The target was VapC9, a PIN-like domain-containing protein from the archaeal family Thermoproteaceae; the sequence used may cover only one domain of it.

Target sequence: MRRRARKRWGSLDVELSPDSPANYPCLYVDAFSVAGALSDREELFRGLAESGLDATLVIDAWEEAHLPLARRYLELCAKWGLKCVLSERRPAEEYAVELACRDGCAVVTRDYDALRRALELNCNAPVLLFRGGRTYRARALGRS

The starting binder was a 68-residue minibinder: MSGREARLFNVRVQLAIVEFYERAFRGEEITDGDIEEAARRVVREFAGDDPELIRAVAETIREAMRRL

The site combined a helical face of the target, bearing E64, L67, R71, L74 and A78, with a strand carrying C84 and L86 and the neighbouring loops. The binder laid its first helix along this surface, from R7 to F25, while its third helix contributed R67, which paired with the target's E88. All structures and binding effects described here were computed, and only experiments could confirm them.

The first round tried F25->V near the end of the binder's first helix, where the phenylalanine lay against the target's E64 and L67. The modelled interaction got weaker. Valine still reached E64 but lost L67, and a new hydrogen bond from binder Y21 to target E88 did not compensate. The short side chain probably left too much of the leucine uncovered.

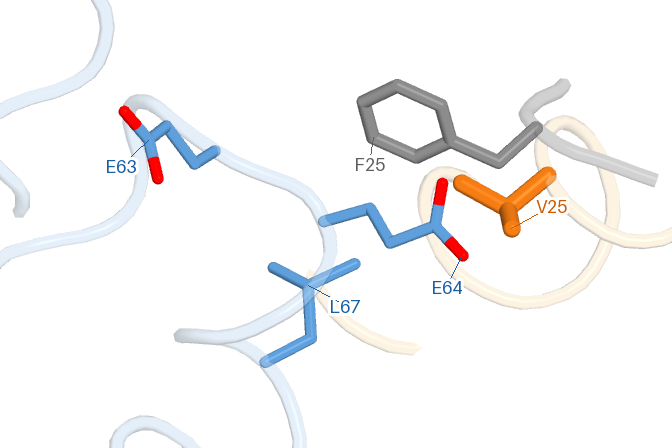
F25->V beside target E63, E64 and L67, with the old side chain in gray, the new one in orange and target residues in blue. Throughout, dashed lines are the polar contacts of just the one model drawn; the text follows the consensus of the predictions, so the two can differ.

In the second round, F25->K replaced the same ring over E64 and L67 with a long, positively charged chain. This was predicted to be very harmful. The complex could no longer be modelled with confidence, so there were no contacts to interpret, although the nearby glutamates evidently were not enough to make lysine welcome.

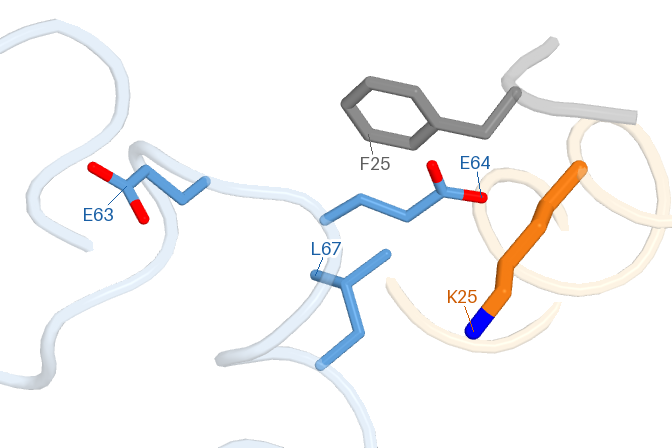
F25->K with target E63, E64 and L67.

F25->R came next, exchanging the ring on E64 and L67 for arginine. It was expected to hurt badly, and again no reliable binding arrangement emerged. Together with the lysine result, this suggested that a flexible cation was a poor substitute for an aromatic surface here.

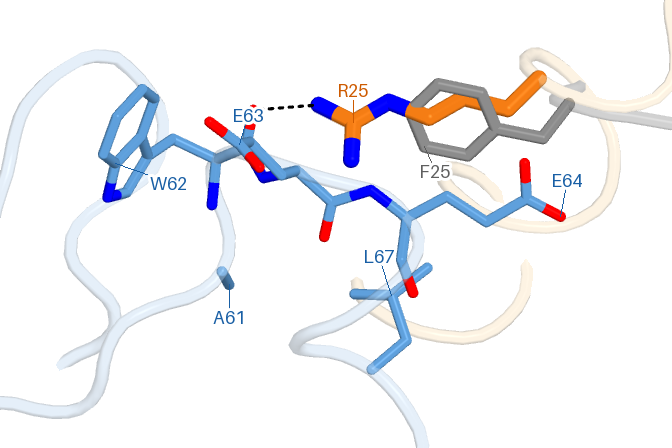
F25->R with target A61, W62, E63, E64 and L67.

Round four made E19->D in the binder's first helix, at a glutamate with no consistent target contact. The modelled interaction got stronger. The aspartate formed a salt bridge with target R71, and binder V18 now touched that arginine too. Being a methylene shorter, aspartate may have held its charge in a better place with less freedom to wander. This became the best design so far.

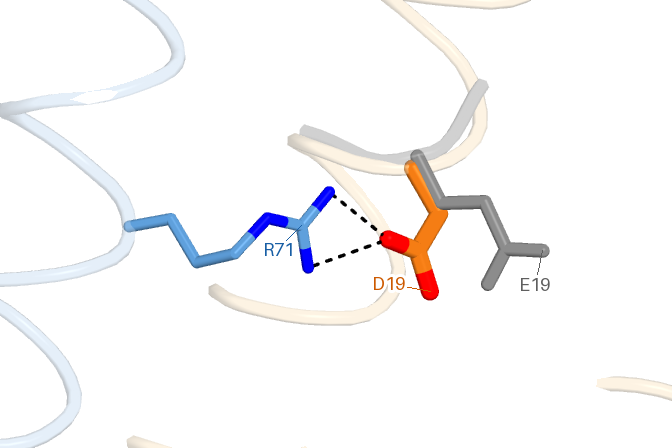
E19->D with target R71.

Round five added two mutations to that design, F25->Y and V57->A. The phenylalanine now touched target E63 as well as E64 and L67, whereas V57, in the binder's third helix, had no lasting contact with the target. The pair was predicted to be helpful, and both were carried forward. Tyrosine kept E64 and L67 but not E63, and A57 stayed clear of the target. A ring with a polar tip might suit a leucine bordered by acids, but the contacts did not explain the gain, and neither mutation could be credited alone.

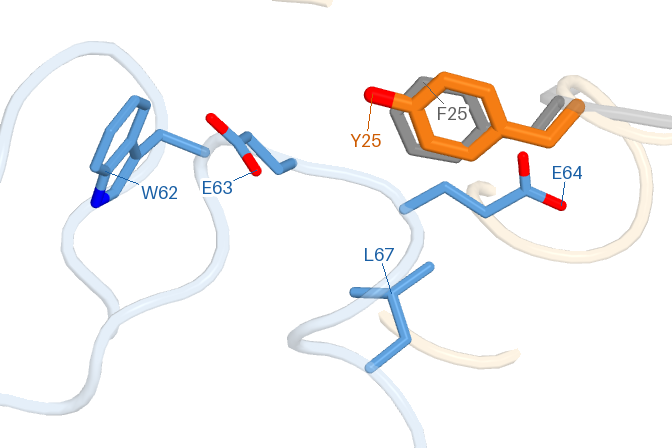
F25->Y with target W62, E63, E64 and L67.

The sixth round applied Y25->K to the new tyrosine, which rested on target E64 and L67. The modelled interaction became much weaker. Lysine touched only E64, with no salt bridge, and at the other end of the helix binder R7 lost its packing against target G81. As with valine, leaving L67 was a likely cost.

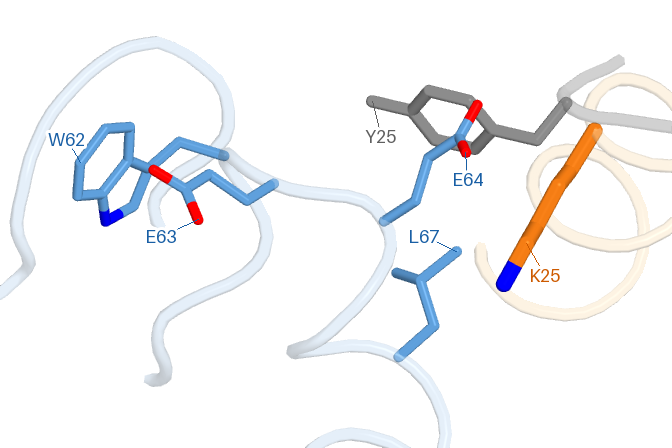
Y25->K with target W62, E63, E64 and L67.

Round seven turned to V11->Y, where the binder's valine nestled against L74 and A78 on the target helix. The mutation was expected to hurt considerably. Tyrosine kept those neighbours and added E75, while farther along, binder Y25 gained contact with target E63 and a hydrogen bond to the A61 backbone, and binder R26 paired with target E64. However, binder R7 lost its hydrogen bond to the target's G81 backbone and its contacts with L82 and K83. The bulky ring probably levered that end of the helix away, at a price the new contacts could not repay.

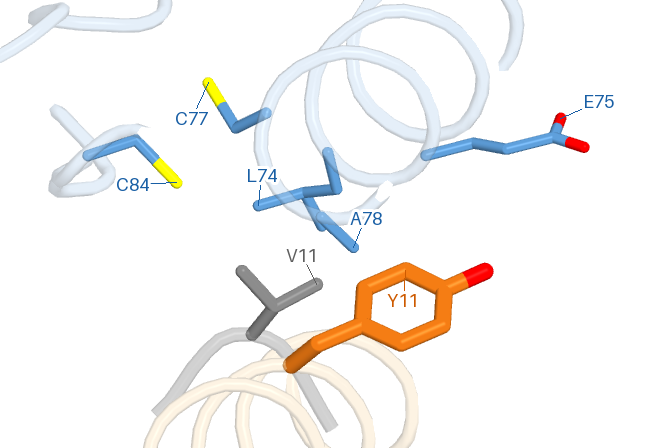
V11->Y with target L74, E75, C77, A78 and C84.

L8->A and Y25->F were combined in round eight. In the best design so far, L8 leaned on target A78, and Y25 covered E64 and L67. Together they were predicted to be harmful. Alanine no longer reached the target, while phenylalanine kept the tyrosine's partners. Either the lost hydrophobic contact or the missing hydroxyl could have been responsible, and this round could not separate them.

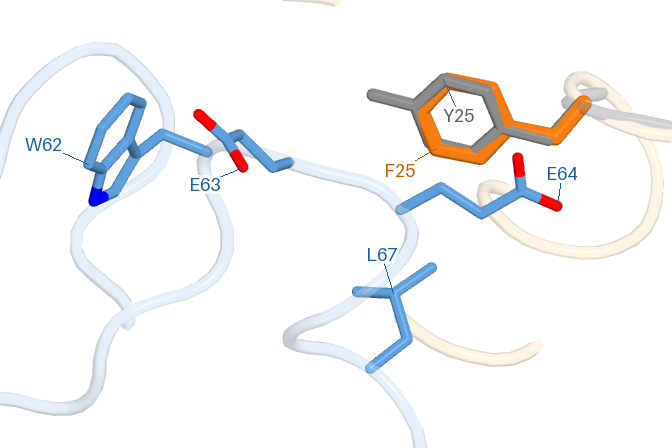
Y25->F with target W62, E63, E64 and L67.

The ninth round moved to the binder's third helix with A64->L, at an alanine that only grazed target E88. The modelled interaction weakened. Leucine made fuller contact with E88, but pressing a hydrocarbon against a charged residue offers little, and it may have crowded a glutamate that also served as the partner of binder R67.

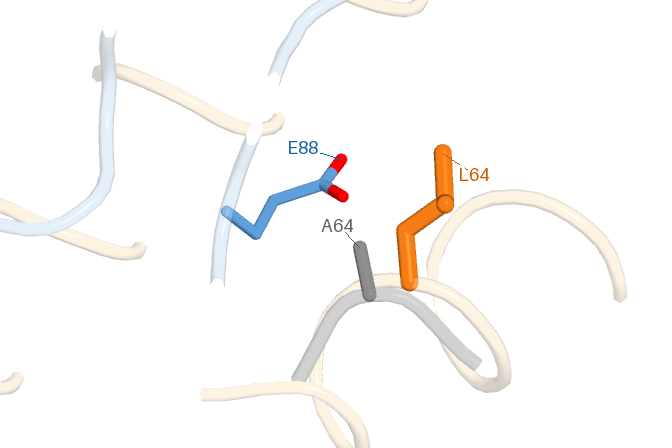
Binder A64->L with target E88.

Round ten tested Y21->F, removing the hydroxyl from a first-helix ring that lay against target L67 and E88. This was predicted to be harmless, though no improvement, and the tyrosine stayed. Phenylalanine had the same neighbours, which suggested that the ring did most of the work.

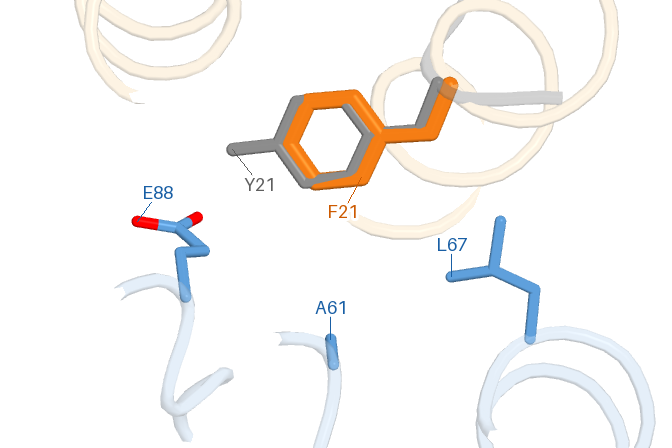
Y21->F with target A61, L67 and E88.

In round eleven, N10->I replaced a binder asparagine that hydrogen-bonded to the backbone of target C84. The modelled interaction was about as strong as before, and the mutation was not kept. Isoleucine found no regular partner, and binder R7 lost packing against target G81 and L82. The asparagine's bond therefore seemed dispensable, perhaps because water could satisfy the same groups.

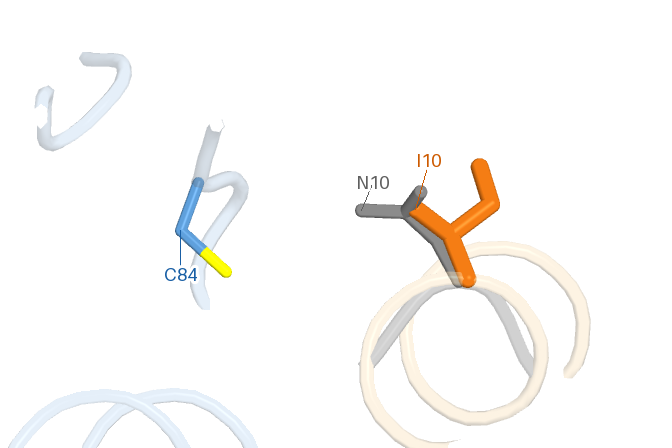
N10->I with target C84.

Round twelve paired Y21->F with E22->V. The binder's Y21 touched target L67 and E88, and its E22 touched L67 while forming a salt bridge with R71. The combination was expected neither to help nor to hurt, and was left behind. Phenylalanine preserved the ring's contacts, and valine kept L67 but gave up the salt bridge. Since Y21->F alone had been neutral, that bridge appeared to matter little, possibly because binder D19 was also there to pair with R71.

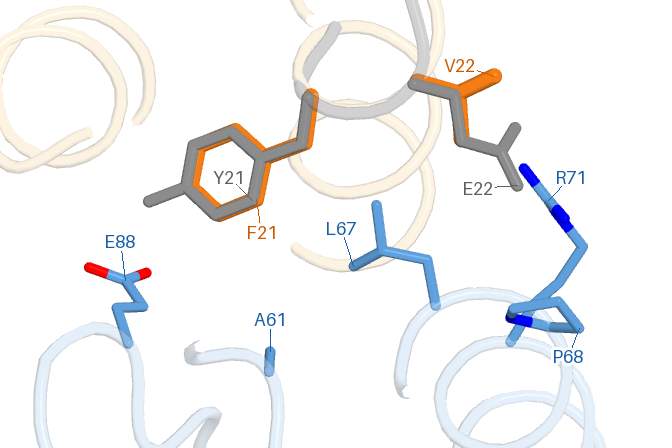
Y21->F and E22->V with target A61, L67, P68, R71 and E88.

Y25->N followed in round thirteen, putting a small amide where the ring had spanned target E64 and L67. It was expected to hurt. Asparagine touched E64 alone, much as valine had, so a neutral polar group was apparently no replacement for a side chain that reached the leucine.

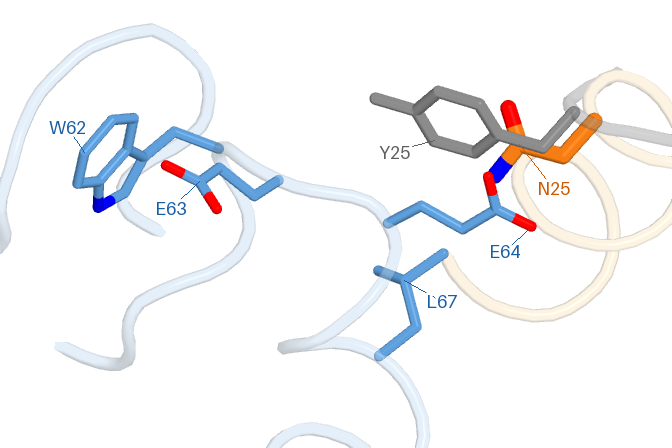
Y25->N with target W62, E63, E64 and L67.

Round fourteen made Q14->A in the middle of the binder's first helix. The glutamine lay against target L74, V85 and L86 and hydrogen-bonded to the backbone of C84 and L86. The mutation was predicted to be helpful, giving a new best design so far. Alanine kept L74 and L86, but the glutamine's hydrogen bonds and V85 contact disappeared, as did the bond from binder N10 to C84. The contacts alone did not account for the gain. Plausibly, a small, helix-favoring residue fitted between the leucines more comfortably and avoided the cost of stripping water from an amide.

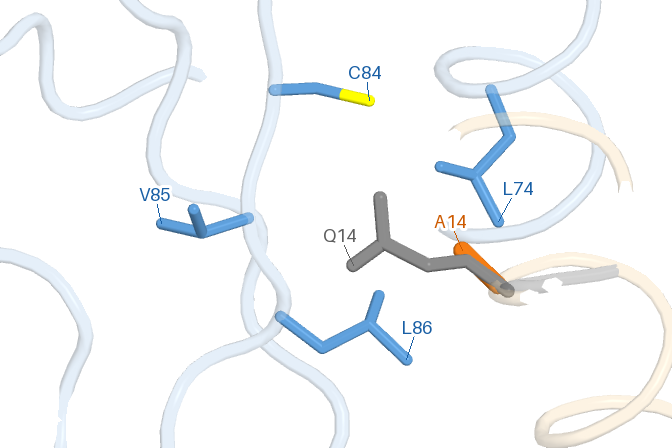
Q14->A with target L74, C84, V85 and L86.

Working from that design, round fifteen introduced Y25->R, the tyrosine still sitting on target E64 and L67. The modelled interaction was far weaker. Arginine did form a salt bridge with E64, but it abandoned L67. An exposed ion pair was presumably worth much less than the aromatic packing it displaced.

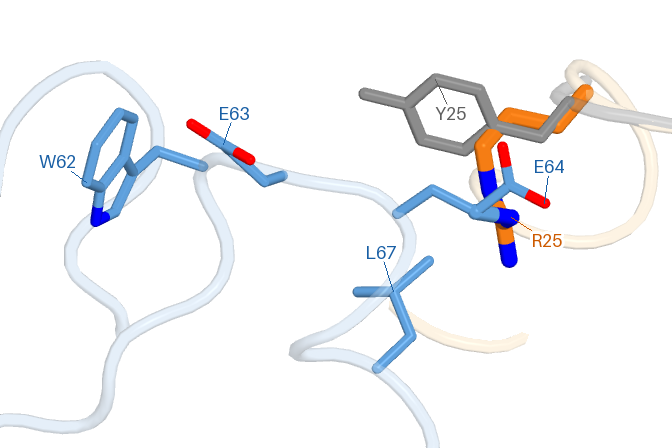
Y25->R with target W62, E63, E64 and L67.

Round sixteen tried V18->L, at a binder valine surrounded by target L67, R71 and L86. The change was predicted to be harmful. Leucine retained R71 and L86 and reached A70 and L74, but lost L67. It was just as hydrophobic in character, so the likely problem was shape, with the longer side chain fitting this space less well.

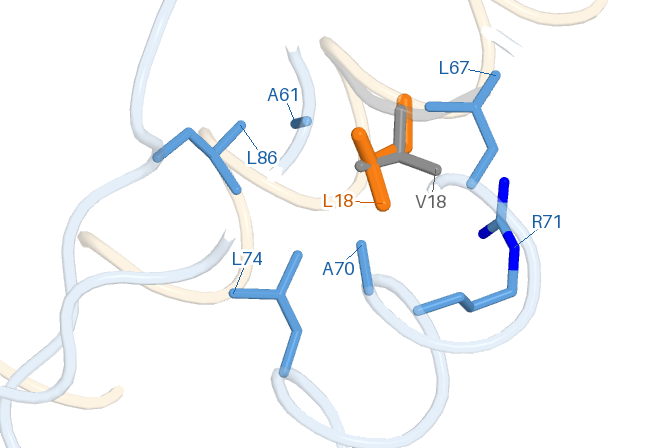
V18->L with target A61, L67, A70, R71, L74 and L86.

The best design overall came from round fourteen and carried Q14->A, E19->D, F25->Y and V57->A. It was predicted to bind far better than the starting design, and its interface was modelled with confidence.

Final sequence: MSGREARLFNVRVALAIVDFYERAYRGEEITDGDIEEAARRVVREFAGDDPELIRAAAETIREAMRRL

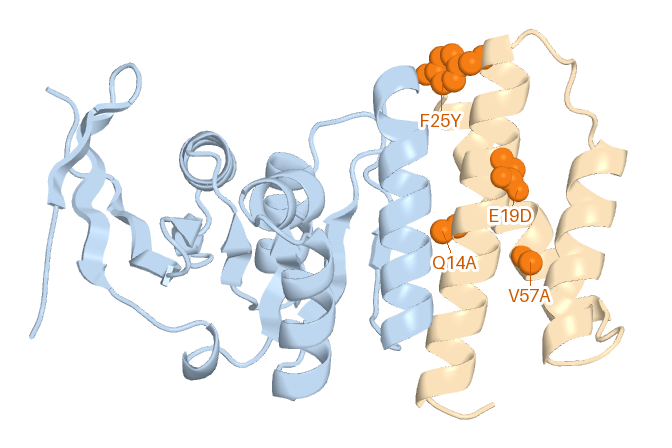
The final complex, with the target in pale blue, the binder in pale orange and the side chains that differ from the start as orange spheres.

Against this target, the predictions favored a helix presenting a closely fitted hydrophobic stripe to L67, L74, A78 and L86. On the binder, that meant compact residues in the middle, V11, A14 and V18, flanked by L8, L15 and I17, with aromatic rings at 21 and 25 covering the target's L67. Either tyrosine or phenylalanine served at 21, and the best design had tyrosine at 25. Around the stripe, aspartate at 19 was preferred for pairing with target R71, while the polar contacts of binder N10 and E22 appeared optional. Binder R7 held the target's G81 to K83 loop and binder R67 engaged E88 and R89, although neither arginine was tested by mutation.

The predictions argued against short or positively charged residues at binder position 25, even with target glutamates close by, and against added bulk at binder positions 11, 18 and 64. They favored a snug fit on the target's leucines over simply collecting more contacts or hydrogen bonds.